Target, a YCII-related domain-containing protein from Mucor: MTDKHHFMVVLHDYTDSGALDRRLSVRDKHLQGALKAESEGNLLVGGAILDNHESSKMKGSVLLLAAKSIEEIDDMIIQDPYYKAKVWEKWEVYPIKW

Starting nanobody, numbered sequentially along the chain: EVQLQASGGGLVQAGGSLRLSCAASRSLSDFDIMGWYRQAPGKQRELVASIFSSGVTYYPDSVKGRFAISRDNAENTVYLQMNSLKPEDTAVYYCNTWEGYSRDFWGQGTQVTVSS

Co-folded model of the target and the binder:
Amino acid sequence: MTDKHHFMVVLHDYTDSGALDRRLSVRDKHLQGALKAESEGNLLVGGAILDNHESSKMKGSVLLLAAKSIEEIDDMIIQDPYYKAKVWEKWEVYPIKW
Amino acid sequence: EVQLQASGGGLVQAGGSLRLSCAASRSLSDFDIMGWYRQAPGKQRELVASIFSSGVTYYPDSVKGRFAISRDNAENTVYLQMNSLKPEDTAVYYCNTWEGYSRDFWGQGTQVTVSS
Repeated sequence: MTDKHHFMVVLHDYTDSGALDRRLSVRDKHLQGALKAESEGNLLVGGAILDNHESSKMKGSVLLLAAKSIEEIDDMIIQDPYYKAKVWEKWEVYPIKW
Repeated sequence: EVQLQASGGGLVQAGGSLRLSCAASRSLSDFDIMGWYRQAPGKQRELVASIFSSGVTYYPDSVKGRFAISRDNAENTVYLQMNSLKPEDTAVYYCNTWEGYSRDFWGQGTQVTVSS
């Protein structure tokens, strides 16, 4: 779409001991939404941020999104199961050229 | 398509307890997250407890150790046990269920007033 821009979003999980369990509890719903967004061209790449590659403990997410504005990015995030489930605590949005 | 009926609010003195109930018109197994929120005058609605279909719970620090969420699947009812109540807990309390993709269902609020 000619009026969509690309953004990199870095999302940080809550750090309490229950955060991973909450992430796992809603992961299937999160992935369903991600597949839909990908099929619509709104999600280009998504992945987990790890503490390191040896333990591979998930601590956040990285998303490359296509959206009209940062406000649209924020709306997409607050609709996500990970936001609803108190998995994602905060995020940074970077406009990018892809 | 979902009716949520919250009850159990009232007036209680500081240090006291109340138990809120939320009866659902559908099986609780249909929802991934069930929770209680509250809104005091002039403030934004805030989450105070969640229970997930897995049984995992979440509480913000402001109520952790004082509030306990639970459910009874046979009665399709979610509960909030509130102990050691403070005047700051005064608010309208709302139950909520969520089944994904912006499908939130909200009950009517029940007033909780904690006097000093």

All structures and outcomes here are computed predictions, not experimental measurements.

## Variant 1

The starting nanobody is the initial working design. Its Asp32 forms a salt bridge with target Lys29, and its Val56 touches target Asp21. Would Asp32 to Tyr with Val56 to Tyr be worth keeping?

Result: No, predicted binding declines sharply, and no reliable pose emerges. Lost charge pairing or added bulk could be responsible.

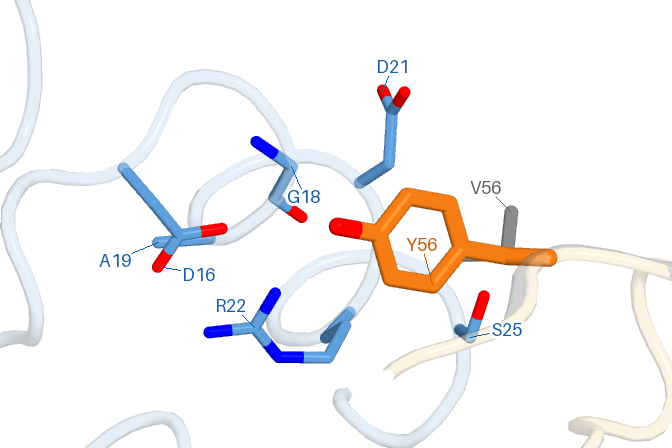
Val56 to Tyr, overlaid on the earlier pose near target Asp21 and Arg22, with the old side chain gray, the new one orange and target residues blue. Each close-up shows one of several predicted models, with close polar atoms joined by dashes; some don't hold up in repeat predictions, and the text doesn't count them.

## Variant 2

Binder Ser54 hydrogen-bonds to target Ser25, and binder Tyr101 rests against target Gly33. Is Ser54 to Arg with Tyr101 to Leu a help, a hindrance or neither?

Result: A major hindrance, as modelled, leaving the pose uncertain. Losing a small polar group or an aromatic ring might each do harm.

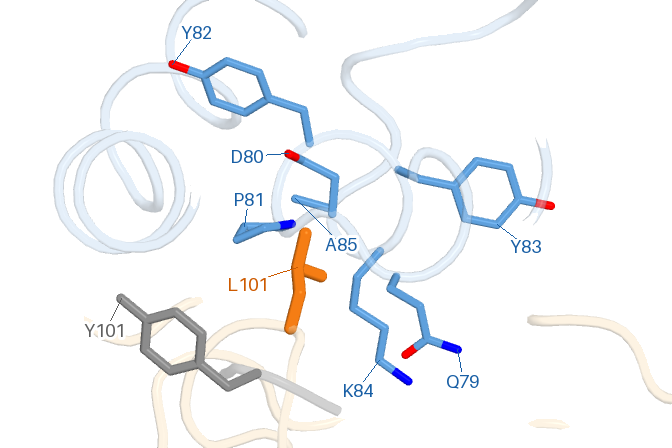
Tyr101 to Leu, overlaid on the earlier pose near target Gln79, Asp80 and Pro81.

## Variant 3

Binder Tyr58, in CDR2, lies against target Arg22 and Lys86. True or false: Tyr58 to Trp would cost binding.

Result: True, much predicted binding is lost, along with any dependable pose. The double ring may be too bulky between these long side chains.

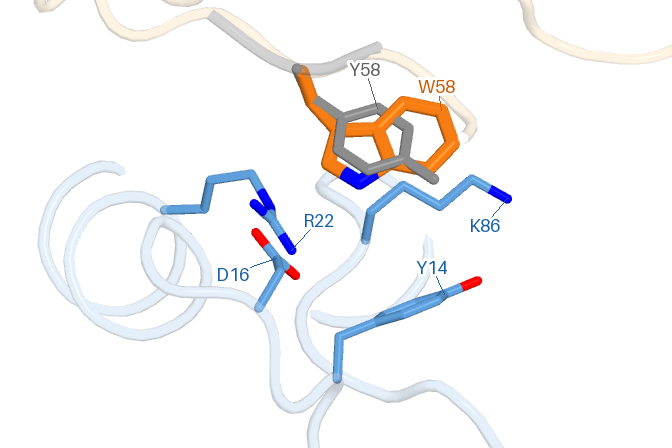
Tyr58 to Trp beside target Tyr14, Asp16, Arg22 and Lys86.

## Variant 4

Binder Tyr101, in CDR3, touches target Gly33. If only variants that improve binding make the budget, does Tyr101 to His qualify?

Result: It doesn't; expected binding drops steeply, with no clear placement. A smaller, more polar ring apparently cannot replace tyrosine.

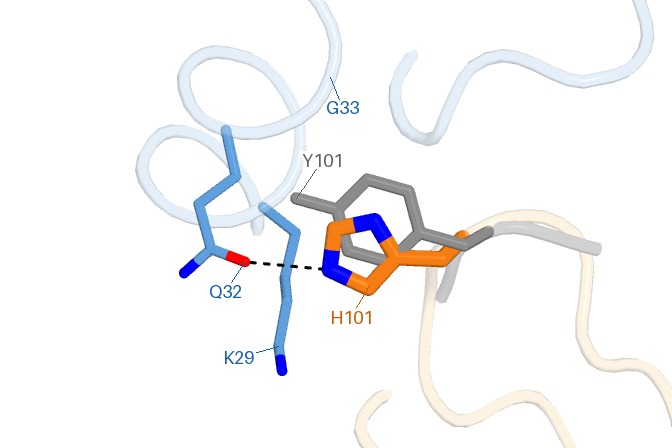
Tyr101 to His near target Lys29, Gln32 and Gly33.

## Variant 5

Tyr101 to Phe removes only the hydroxyl from the binder residue touching target Gly33. Does this variant bind more tightly than the working design?

Result: No, modelled binding is far weaker and the pose unresolved. The hydroxyl seems to matter, though the Gly33 contact does not explain why.

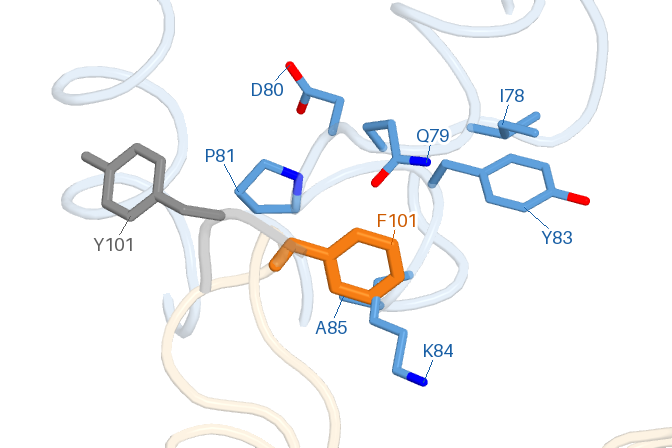
Tyr101 to Phe, overlaid on the earlier pose near target Gln79, Asp80 and Pro81.

## Variant 6

Binder Asp104, in CDR3, forms a salt bridge with target Lys84. Would Asp104 to Phe be worth adopting?

Result: No, predicted binding falls heavily, without a trustworthy pose. An uncharged ring probably leaves the lysine short of a partner.

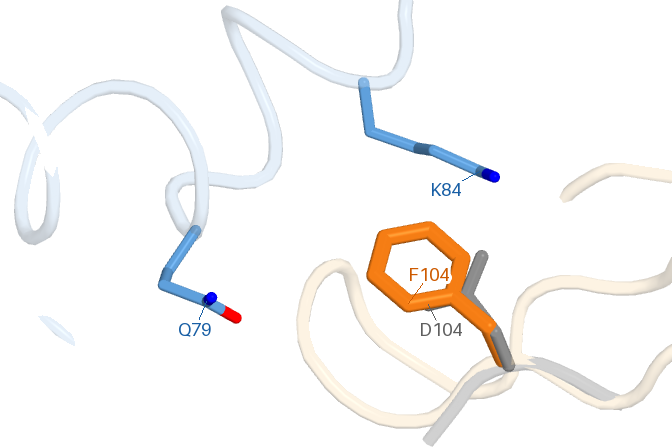
Asp104 to Phe, overlaid on the earlier pose near target Gln79 and Lys84.

## Variant 7

Binder Phe52, in CDR2, sits against target Arg22, Ser25, Val26 and Ala85. What is the verdict on Phe52 to Leu?

Result: A help, by prediction, and this becomes the working design. Leu52 touches Arg22 and Ala85. Binder Tyr101 gains a hydrogen bond to the backbone of target Lys29, while binder Glu99 loses its backbone bond to that residue. A smaller hydrophobic side chain may let the loops settle better.

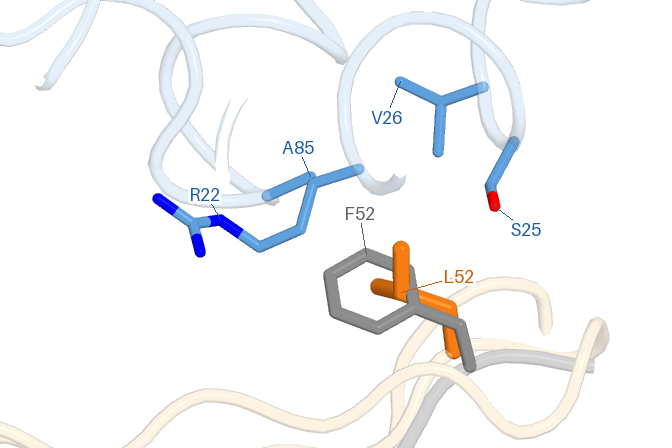
Phe52 to Leu among target Arg22, Ser25, Val26 and Ala85.

## Variant 8

Binder Leu52 now contacts target Arg22 and Ala85. True or false: Leu52 to Lys would sacrifice binding.

Result: True, the computed loss is large, and no convincing pose remains. A positive charge likely suits neither the nonpolar alanine nor the positive arginine.

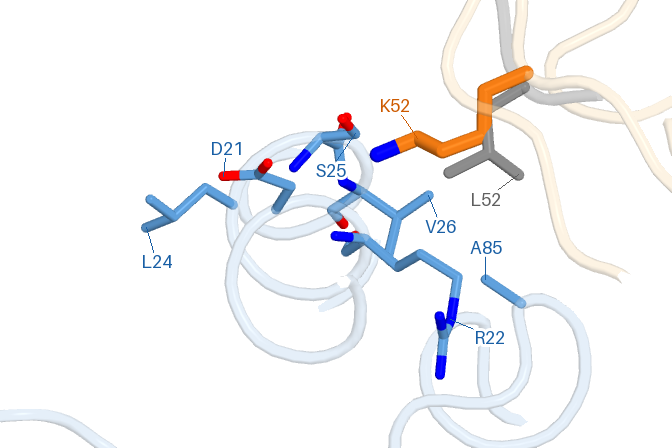
Leu52 to Lys, overlaid on the earlier pose near target Arg22, Val26 and Ala85.

## Variant 9

Binder Ser53, in CDR2, makes no consistent target contact. Does Ser53 to Arg qualify as an improvement?

Result: It doesn't; predicted binding goes far down, and the placement is uncertain. Contacts offer no explanation, though arginine might disturb the loop's shape.

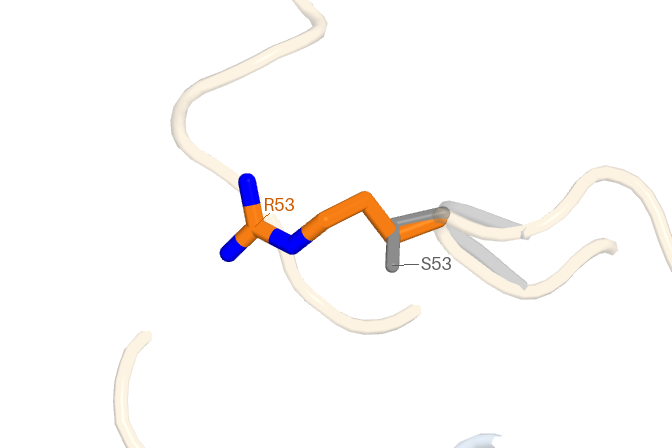
Ser53 to Arg, overlaid on the earlier pose, with no target residue close enough to draw.

## Variant 10

Binder Ile33, in CDR1, touches target Lys84 and Ala85. Does the Ile33 to Gly variant bind more tightly?

Result: Yes, it is predicted to, and it becomes the working design. Binder Gly33 has no lasting target contact, but binder Trp98 reaches target Ala85, Tyr58 reaches target Tyr14, and Gly100 makes a backbone hydrogen bond to target Lys84. Tyr101 loses its bond to target Lys29. Removing the branched side chain may give neighboring residues room to approach.

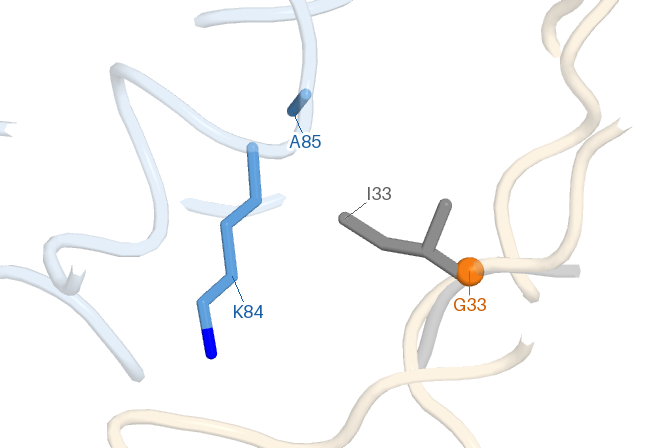
Ile33 to Gly beside target Lys84 and Ala85.

## Variant 11

Binder Asp104 still pairs with target Lys84. Would Asp104 to Phe be worth keeping in the current working design?

Result: No, expected binding declines steeply, with no settled pose. The same outcome in two backgrounds suggests that the salt bridge matters.

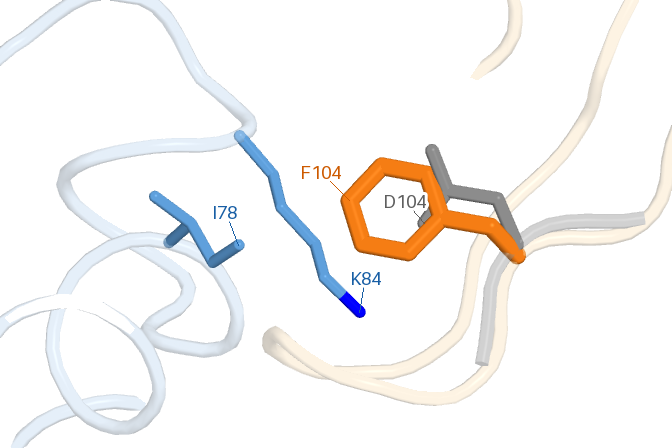
Asp104 to Phe, overlaid on the earlier pose near target Ile78 and Lys84.

## Variant 12

Binder Tyr58 now contacts target Tyr14, Asp16, Arg22 and Lys86. Does Tyr58 to Asp help, hinder or do neither?

Result: It greatly hinders predicted binding, leaving no credible pose. Despite the positive neighbors, this site seems to need a ring's flat surface, and Asp16 may repel another acid.

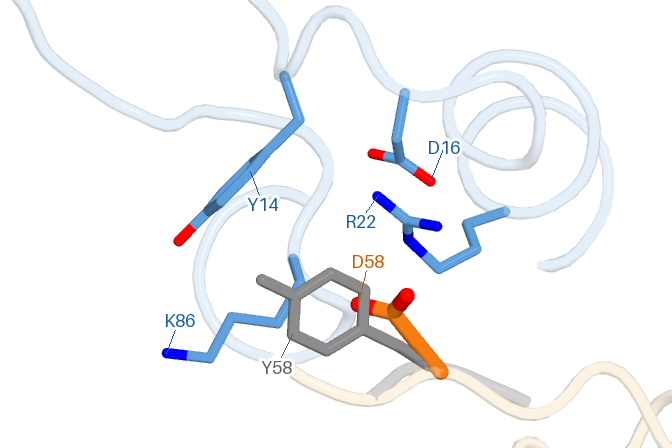
Tyr58 to Asp, overlaid on the earlier pose near target Tyr14, Asp16, Arg22 and Lys86.

## Variant 13

Binder Asp32, in CDR1, makes a salt bridge with target Lys29. True or false: Asp32 to Asn would cost binding.

Result: True, modelled binding suffers badly and the pose becomes unreliable. Asparagine is similar in size but neutral, which points to the charge as the important feature.

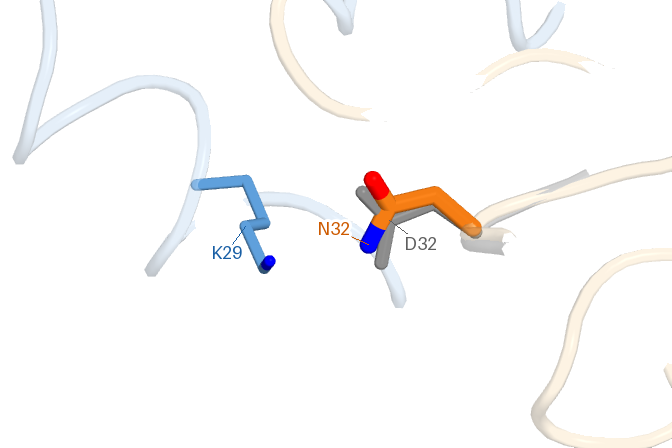
Asp32 to Asn, overlaid on the earlier pose near target Lys29.

## Variant 14

Binder Tyr58 meets target Tyr14, Asp16, Arg22 and Lys86, and the backbone of binder Gly100 hydrogen-bonds to target Lys84. Does Tyr58 to Leu with Gly100 to Asp make the budget?

Result: It doesn't; computed binding plunges, without a dependable pose. The missing ring or a less flexible CDR3 could be the cause.

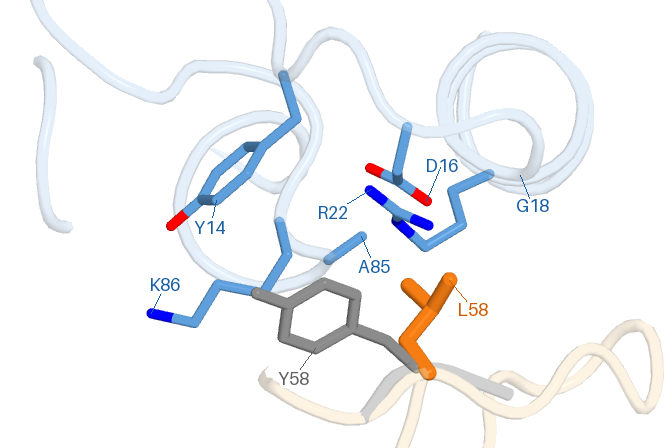
Tyr58 to Leu, overlaid on the earlier pose near target Tyr14, Arg22 and Lys86.

## Variant 15

Binder Gly33 makes no regular target contact, while binder Tyr58 touches target Tyr14, Asp16, Arg22 and Lys86. Does Gly33 to Ser with Tyr58 to Phe bind more tightly?

Result: Yes, predicted binding is tighter, and both mutations enter the working design. Ser33 also lacks a lasting contact, Phe58 keeps those partners except Asp16, and binder Glu99 gains a salt bridge with target Lys29. The hydroxyl at 58 appears dispensable, but neither mutation can be credited alone.

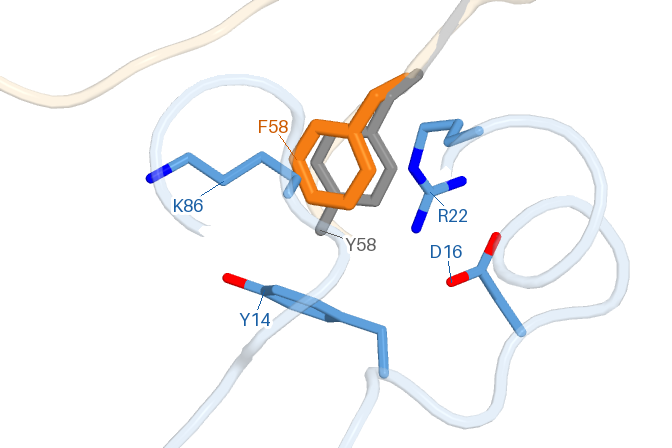
Tyr58 to Phe beside target Tyr14, Asp16, Arg22 and Lys86.

## Variant 16

Binder Trp98, in CDR3, covers target Pro81, Lys84 and Ala85. Would Trp98 to Leu be worth adopting?

Result: No, expected binding weakens greatly, and no firm pose is found. Leucine is probably too small to span this patch.

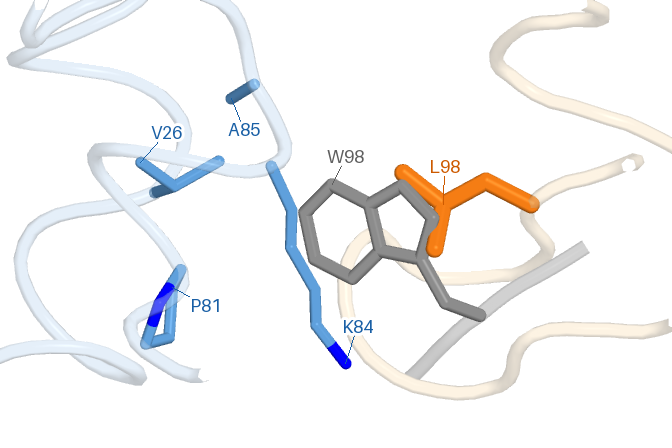
Trp98 to Leu near target Val26, Pro81, Lys84 and Ala85.

## Variant 17

Binder Phe58 touches target Tyr14, Arg22 and Lys86. Binder Tyr101 now lies against target Gly33, Gln79, Asp80 and Pro81, hydrogen-bonding to Asp80 and the His30 backbone. What is the verdict on Phe58 to Trp with Tyr101 to Arg?

Result: A severe hindrance in the prediction, with the pose undetermined. Either could be responsible: tryptophan at 58 fares poorly alone, as do the other replacements for Tyr101.

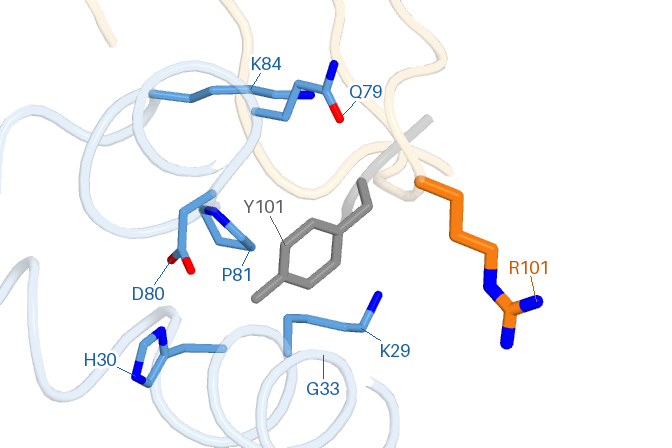
Tyr101 to Arg, overlaid on the earlier pose near target His30, Gly33, Asp80 and Pro81.

## What does this target want from a binder?

The best design is variant 15, carrying Ile33 to Ser, Phe52 to Leu and Tyr58 to Phe. It is predicted to bind far better than the start, with a confidently modelled interface.

Its sequence: EVQLQASGGGLVQAGGSLRLSCAASRSLSDFDSMGWYRQAPGKQRELVASILSSGVTFYPDSVKGRFAISRDNAENTVYLQMNSLKPEDTAVYYCNTWEGYSRDFWGQGTQVTVSS

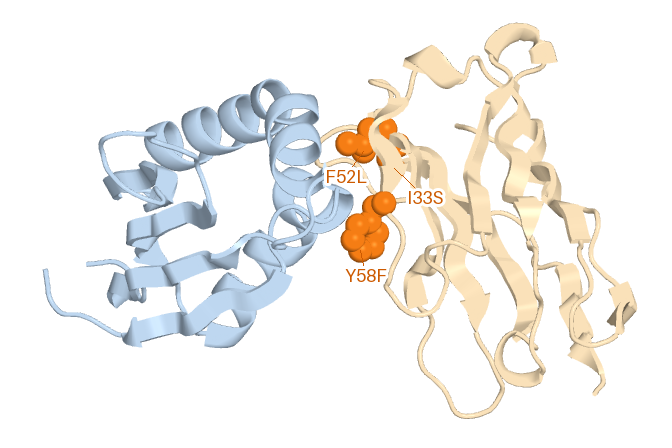
The final complex, with the target pale blue, the binder pale orange and side chains that differ from the start as orange spheres.

The predictions favor acidic partners for the target's lysines: binder Asp32 and Glu99 for Lys29, and binder Asp104 for Lys84, which also bonds to the backbones of binder Gly100 and Ser102. They favor a broad tryptophan at 98 over target Pro81, Lys84 and Ala85, and a tyrosine at 101 that both packs and hydrogen-bonds around target His30 and Asp80.

In CDR2, they favor leucine at 52 against target Arg22, Val26 and Ala85, and phenylalanine or tyrosine at 58 against target Tyr14, Arg22 and Lys86. Binder Ser54 and Val56 retain contacts along the target helix from Asp21 to Ser25, though neither is tested alone. Binder position 33 does best with a small residue.

The predictions argue against neutralizing binder Asp32 or Asp104, placing lysine at 52 or arginine at 53, putting tryptophan or aspartate at 58, shrinking Trp98, or replacing Tyr101, even with phenylalanine.